An exposed β-strand poses a two-part chemical problem: its backbone needs precisely aligned hydrogen-bond partners, while the charged and oily side chains around it each need suitable company. A 71-residue minibinder faced such a surface on the acyl-CoA thioester hydrolase YbgC from Alphaproteobacteria.

Target sequence: MTNRAPEHLHLVRVYYEDTDAGGVVYYSNYLGFAERARAELLRDSGIDQRTLLAKRGLMFAVRRCEAEYLKPGRLDDMLEVYSRCLEVKGASFLLEQLVKCTGETLVEMKVRLVCMKVDGRPTRLPEKLRKSLDGLLHAR

Starting binder: MSSFFDSPDARFEVELEYPDGGKEVVEVVSYEELLELLRKLPSGIRIRVIILPKPKNFSKKLWEELDEIDR

Modelled complex:
Amino acid sequence: MTNRAPEHLHLVRVYYEDTDAGGVVYYSNYLGFAERARAELLRDSGIDQRTLLAKRGLMFAVRRCEAEYLKPGRLDDMLEVYSRCLEVKGASFLLEQLVKCTGETLVEMKVRLVCMKVDGRPTRLPEKLRKSLDGLLHAR
Amino acid sequence: MSSFFDSPDARFEVELEYPDGGKEVVEVVSYEELLELLRKLPSGIRIRVIILPKPKNFSKKLWEELDEIDR
Repeated sequence: MTNRAPEHLHLVRVYYEDTDAGGVVYYSNYLGFAERARAELLRDSGIDQRTLLAKRGLMFAVRRCEAEYLKPGRLDDMLEVYSRCLEVKGASFLLEQLVKCTGETLVEMKVRLVCMKVDGRPTRLPEKLRKSLDGLLHAR
Repeated sequence: MSSFFDSPDARFEVELEYPDGGKEVVEVVSYEELLELLRKLPSGIRIRVIILPKPKNFSKKLWEELDEIDR
């Protein structure tokens, strides 16, 4: 599995709106960057979240998120959000998301997502997503 | 936007490590409080945020259903 780490990459340019007066990215904005990266990972796996909600009444929610802030990002940085799958279960999956800049890791996150019906009850992952994530987890 | 972050069922443990080695754990019970806390923190503080479900009545049944599906 390990020689090829199947990672998804999402790029984010840091703008003034993302930073405090000193040009340092607000810690909370990294959660938003990571969420956007997850949305793109889902899209690449064949999941359009708008369609999933509208057609099947399903959505994803964060069950648990751990974020460790190591180094600051700054105005005009090009951030690289790397996402990889660590675990796939029946209704949930675990992602590692790393925010990097010029080879340095700024933020490390582990995020467990759960597929839920609109009434808030968990349900099985869409088969297309489960197979995509399972294949990535078990890929050579 | 994540529905769990906005959920009334979520609580947040924020672990702070200051440059002098001092440590602090702060619990906030809403996403709005989390954002306000994180926005005000200066640089140089090591921060770990753990987002957890609130206690037991509603969350316990929900997570038992999740555990069953994930078995």

All structures and effects here were predicted by models, and none was tested experimentally.

Initially, the binder's third strand paired with target Cys65, Ala67 and Tyr69. Its first helix lay against target Tyr26, Tyr27 and Ser28, and its second reached the target loops around Gly90 and Pro122. Each design added mutations to the incumbent, the best binder so far.

## Design 1

Together, p.Ser2Arg, p.Ile47Met and p.Ile50Thr produced no net change in predicted binding. Met47 traded a backbone hydrogen bond with target Tyr69 for one with Ala67, and Thr50 gave up packing against target Arg64 and Glu66. Rearranged contacts near the binder's N-terminus may have compensated. The incumbent stayed.

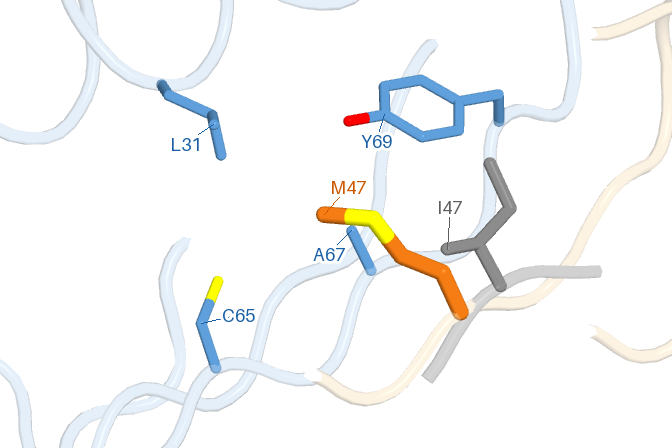
Binder p.Ile47Met near target Ala67 and Tyr69, old binder overlaid on the new pose, with the old side chain gray, the new orange and target residues blue. Throughout, dashed lines are the polar contacts of just the one model drawn; a bond that most other predictions lack is treated as absent in the text.

## Design 2

The p.Val49Arg and p.Asp70Trp variant was predicted to lose a great deal of affinity and could not be placed reliably. Binder Asp70 had hydrogen-bonded to the backbone of target Gly90, Ala91 and Ser92. Tryptophan cannot mimic a carboxylate, though the new arginine may share the blame.

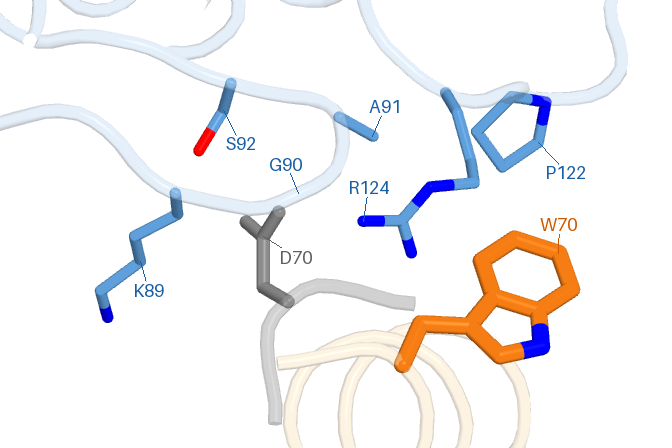
Binder p.Asp70Trp, overlaid on the earlier pose, near target Gly90, Ala91 and Ser92.

## Design 3

Carrying p.Ser2Asp, p.Arg39Ser and p.Arg46Gln, the binder was expected to attach about as firmly, so the incumbent remained. Asp2 formed a salt bridge with target Arg38 but approached the target's like-charged Glu35. Ser39 let go of target Tyr26, and Gln46 replaced a salt bridge to target Glu68 with a hydrogen bond.

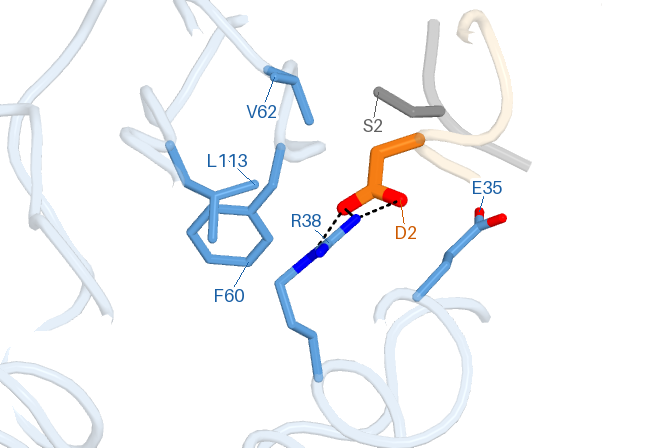
Binder p.Ser2Asp near target Glu35, Arg38 and Val62.

## Design 4

With p.Asp9Tyr and p.Ile47Leu, the binder matched the incumbent in modelled binding without replacing it. Position 9 stayed off the interface. Leu47 still leaned on target Tyr69, but lost both the backbone bond to it and the contact with target Tyr27.

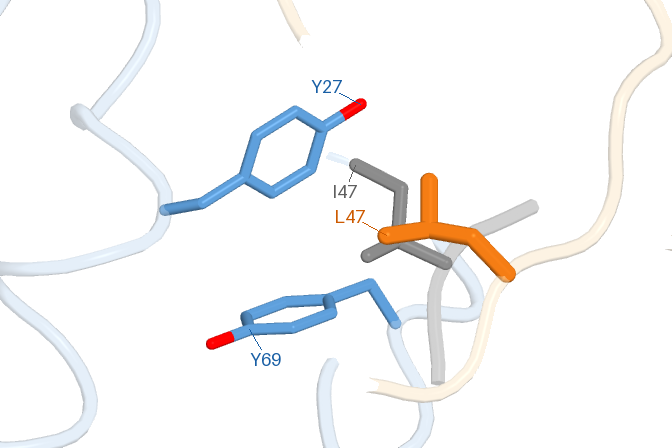
Binder p.Ile47Leu beside target Tyr27 and Tyr69.

## Design 5

Introducing p.Arg48Gly and p.Ile69Val produced a loss in predicted binding, with no dependable pose. Glycine removed the side chain that had paired with target Glu66 and may have loosened the strand. Valine shortened one that had nestled among target Gly90, Ala91 and Pro122 through Arg124. Either could have mattered.

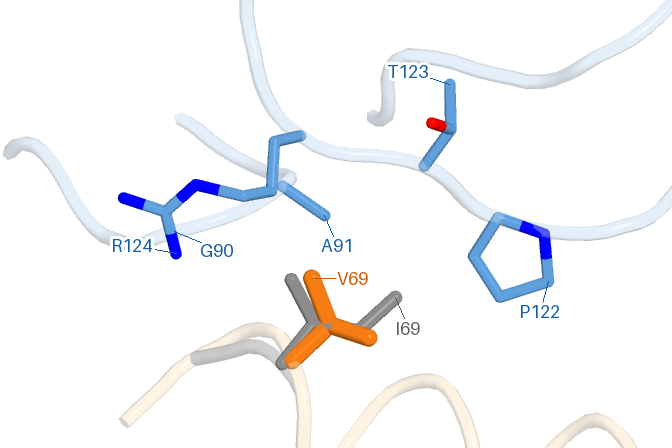
Binder p.Ile69Val among target Gly90, Ala91 and Pro122 through Arg124.

## Design 6

The p.Leu35Thr, p.Pro42Lys and p.Glu65Arg variant kept roughly the incumbent's computed affinity and was set aside. Thr35 swapped packing for a hydrogen bond with target Ser28, while Lys42 found no lasting partner. Position 65 lost its salt bridge to target Arg121 but still touched Pro122, suggesting that the bridge was dispensable here.

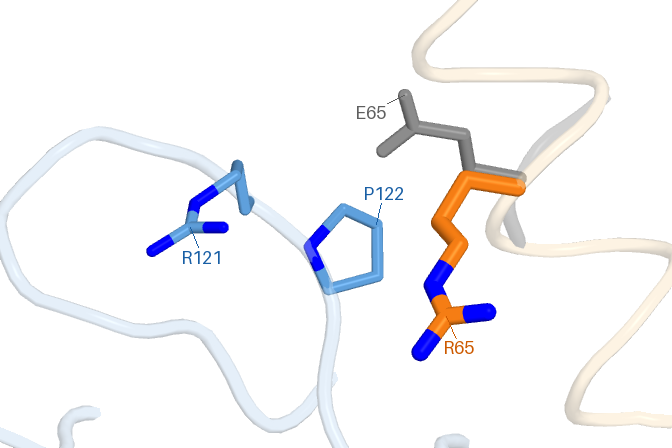
Binder p.Glu65Arg beside target Arg121 and Pro122.

## Design 7

Carrying p.Phe4Val and p.Ile50Phe, the binder was predicted to attach less firmly, and its placement was uncertain. Phe4 had rested on target Val62, and Ile50 on target Arg64 and Glu66. Shrinking the first or enlarging the second could have spoiled the fit.

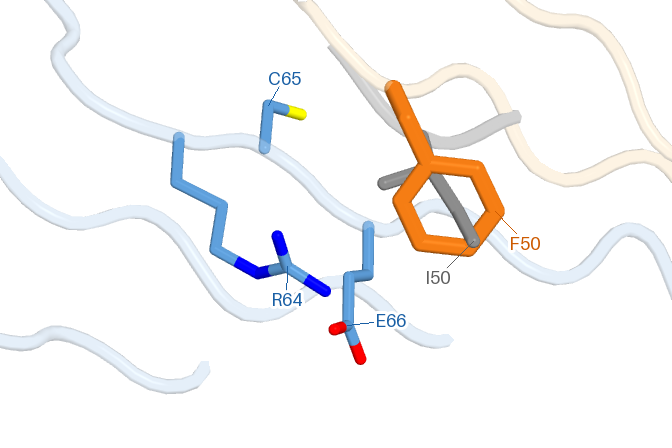
Binder p.Ile50Phe, overlaid on the earlier pose, near target Arg64 and Glu66.

## Design 8

A binder with p.Ser2Asp, p.Ile47Val and p.Leu66Val tied with the incumbent in predicted binding and was not kept. Asp2 again approached target Glu35, and Val47 preserved the backbone bond with target Tyr69. Val66 held target Val114 and Pro122 but released Arg63, which gained a salt bridge from binder Asp67.

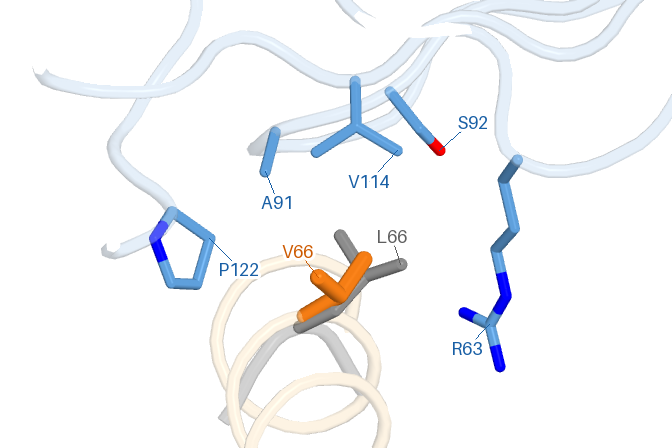
Binder p.Leu66Val near target Arg63, Val114 and Pro122.

## Design 9

Introduced into the incumbent, p.Leu35Val, p.Ser43Arg and p.Leu62Phe produced a gain in predicted binding, and all three were carried forward. Where Leu62 had met only target Arg121, Phe62 also covered target Met116, Gly120 and Pro122. A broad ring suits those nonpolar surfaces and was the likeliest contributor, since neither Val35 nor Arg43 made persistent contact, but it was never tested alone.

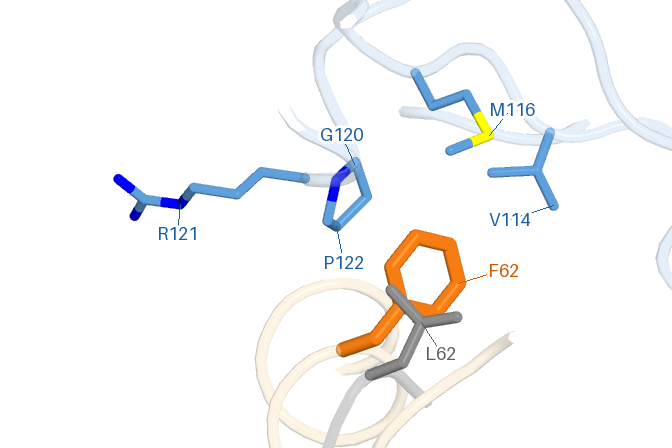
Binder p.Leu62Phe against target Met116, Gly120, Arg121 and Pro122.

## Design 10

The p.Arg39His, p.Glu65Phe and p.Ile69Lys variant lost predicted affinity against the new incumbent. His39 settled against target Tyr26, but Phe65 forfeited the salt bridge to target Arg121, and Lys69 abandoned both target loops. Because losing that bridge had been tolerated earlier, charging the hydrophobic position 69 seemed the likelier cause.

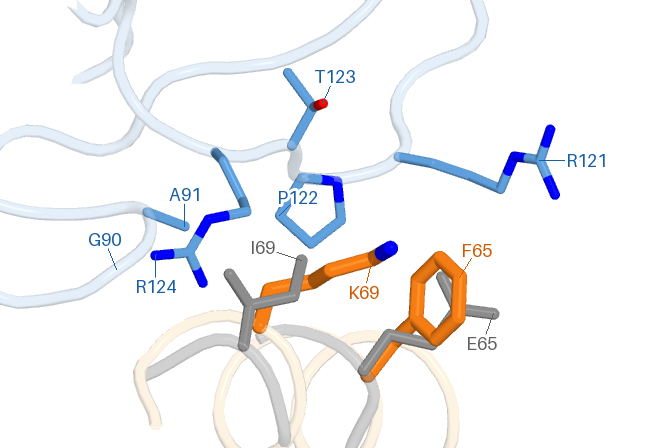
Binder p.Ile69Lys and p.Glu65Phe near target Gly90, Ala91, Arg121 and Pro122.

## Design 11

Carrying p.Ile51Tyr and p.Phe62Asp, the binder attached less firmly in the model. Tyr51 kept the backbone bond with target Cys65 but lost target Leu31. Asp62 retained only target Pro122 from the ring's footprint, consistent with a small, charged group covering that patch poorly.

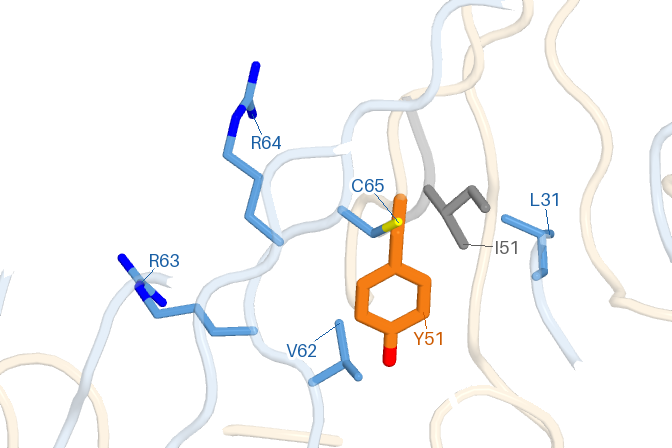
Binder p.Ile51Tyr near target Leu31 and Cys65.

## Design 12

With p.Phe5Val and p.Ile50Glu, the binder underperformed the incumbent in predicted binding. Val5 no longer reached target Leu31 and Cys65. Glu50 exchanged packing against target Arg64 and Glu66 for a salt bridge to that arginine, which apparently did not repay the lost nonpolar contact.

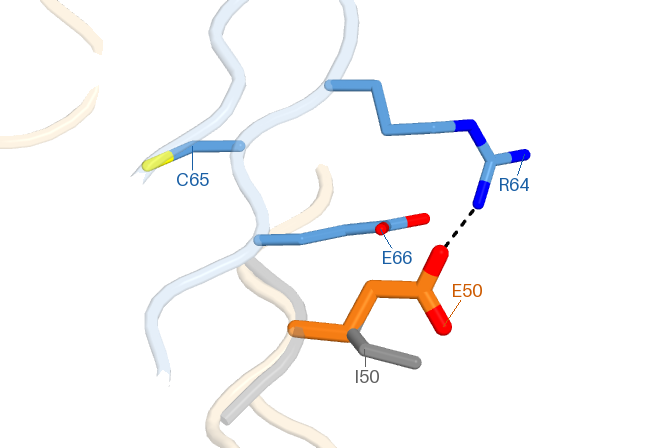
Binder p.Ile50Glu beside target Arg64 and Glu66.

## Design 13

Adding p.Leu38Trp and p.Phe58Asn left computed binding about level and the incumbent in place. Leu38 had touched target Tyr27; Trp38 spread onto target Ser28, Leu31 and Tyr69 as well and added hydrogen bonds. Meanwhile, Asn58 lost target Met116 and binder Tyr31 lost target Ser28, possibly cancelling the benefit.

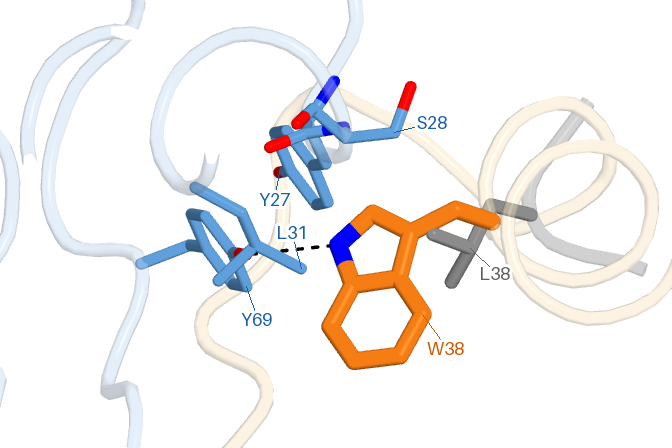
Binder p.Leu38Trp near target Tyr27, Ser28, Leu31 and Tyr69, old binder overlaid on the new pose.

## Design 14

The p.Leu52Val and p.Trp63Phe variant made a large gain in predicted affinity and became the incumbent. Val52 merely grazed target Arg64, where leucine had packed, and binder Phe63 lay against target Arg63 as tryptophan had. Contacts also shifted around target Tyr27 and Ser28, but nothing in them clearly explained so large a gain.

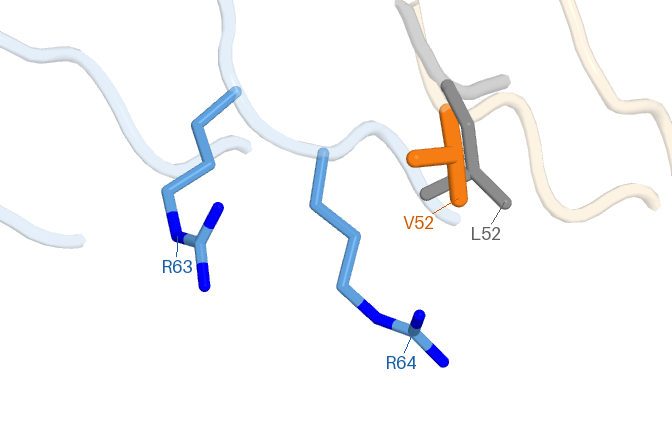
Binder p.Leu52Val near target Arg63 and Arg64.

## Design 15

Carrying p.Ile50Trp and p.Ile69Val, the binder was expected to attach far less firmly. Position 50 moved from target Glu66 to Arg64, and the strand pairing slipped: binder Ile47 bonded to target Ala67 instead of Tyr69, while binder Val49 lost its backbone bond. Val69 also fell short of target Pro122 and Thr123. Both disruptions plausibly contributed.

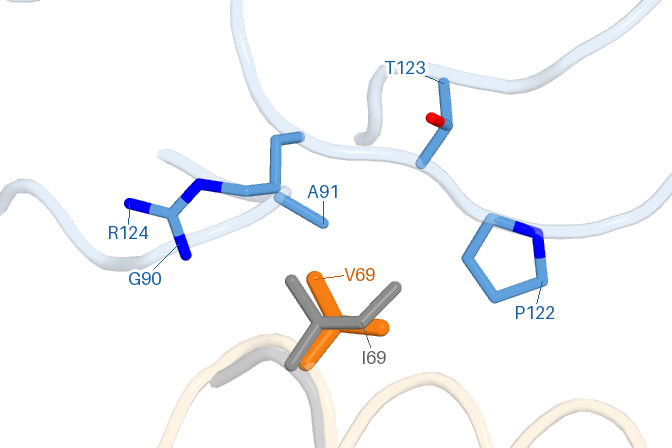
Binder p.Ile69Val among target Gly90, Ala91 and Pro122 through Arg124.

## Design 16

A binder with p.Val49Met and p.Phe63Glu matched the incumbent in modelled binding and was not adopted. Met49 preserved the backbone bond to target Ala67 and the packing against target Tyr69. Binder Glu63 turned packing against target Arg63 into a salt bridge, suggesting that this arginine accepted either kind of partner.

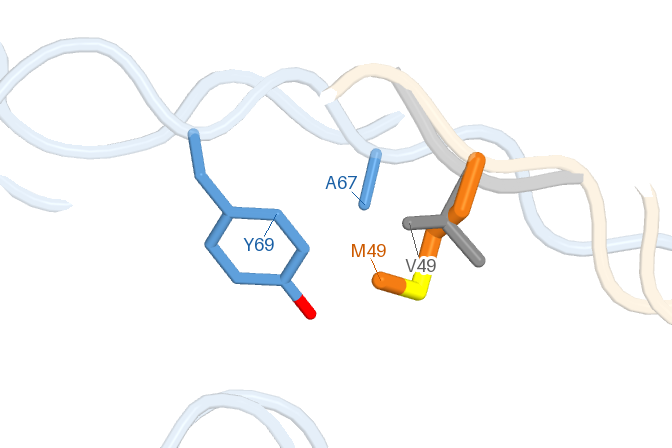
Binder p.Val49Met beside target Ala67 and Tyr69.

## Design 17

Introducing p.Leu38Thr and p.Arg71Gln produced no net change in predicted binding, and the incumbent stood. Thr38 only brushed the surface, whereas leucine had packed against target Ser28 and Leu31, so that packing appeared nonessential. Binder position 71 made no stable contact either way.

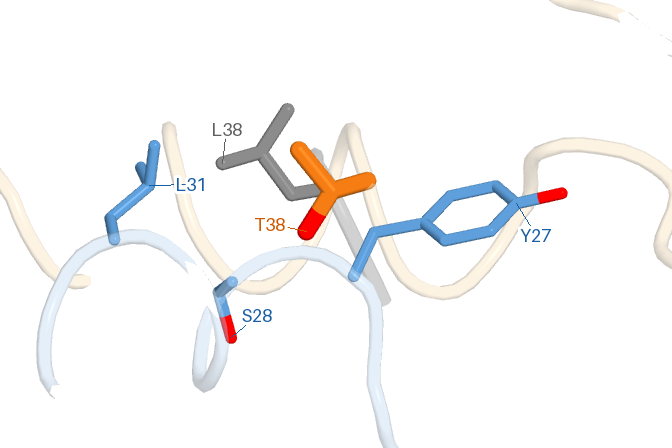
Binder p.Leu38Thr near target Tyr27, Ser28 and Leu31.

## Design 18

The p.Val49Ile and p.Ile50Val variant gained predicted affinity and was kept. Ile49 maintained the contacts with target Ala67 and Tyr69, while Val50 touched target Arg64 as well as Glu66. Binder Ile45 added a backbone hydrogen bond to target Tyr27. Both new residues are β-branched and favor strands, so the swap may have refined the fit while preserving the pairing.

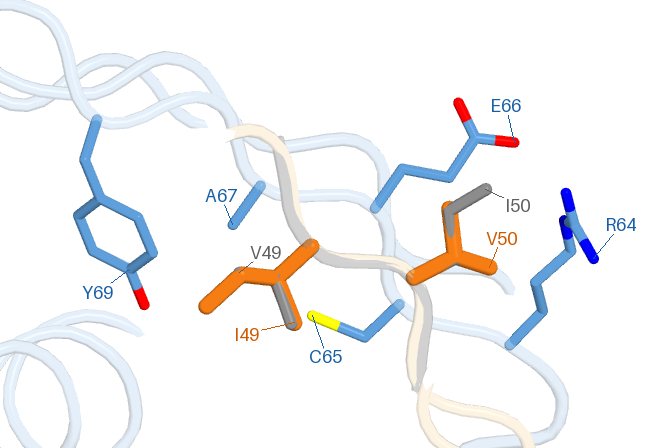
Binder p.Val49Ile and p.Ile50Val along target Arg64, Glu66, Ala67 and Tyr69.

## The resulting binder

Design 18 was the best overall, with far better predicted binding than the start. It carried p.Leu35Val, p.Ser43Arg, p.Val49Ile, p.Ile50Val, p.Leu52Val, p.Leu62Phe and p.Trp63Phe. In its confidently modelled interface, the initially idle binder Arg43 formed a salt bridge with target Asp20.

Final binder: MSSFFDSPDARFEVELEYPDGGKEVVEVVSYEELVELLRKLPRGIRIRIVIVPKPKNFSKKFFEELDEIDR

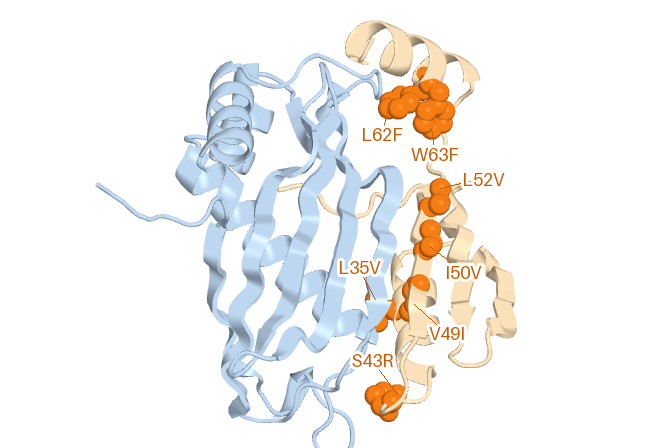
The final complex, with the target pale blue, the binder pale orange and side chains changed from the start as orange spheres.

## What the target wanted

The predictions favored a strand that paired binder positions 47, 49 and 51 with target Tyr69, Ala67 and Cys65 and carried aliphatic side chains. At binder position 50 they favored a compact, β-branched residue. On the second helix, they favored an aromatic ring at 62 over target Met116 and Pro122, isoleucine at 69 between the target loops, and aspartate at 70 against the backbone of target Gly90 through Ser92. Binder position 38 was permissive, and 63 accepted phenylalanine or glutamate.

Because mutations always came in groups, the warnings are inferences. The predictions disfavored binders with aromatics or glutamate at 50, arginine at 49, glycine at 48, tyrosine at 51, or valine in place of Phe4 or Phe5. On the second helix, they argued against aspartate at 62, a shorter or charged residue at 69, and tryptophan at 70.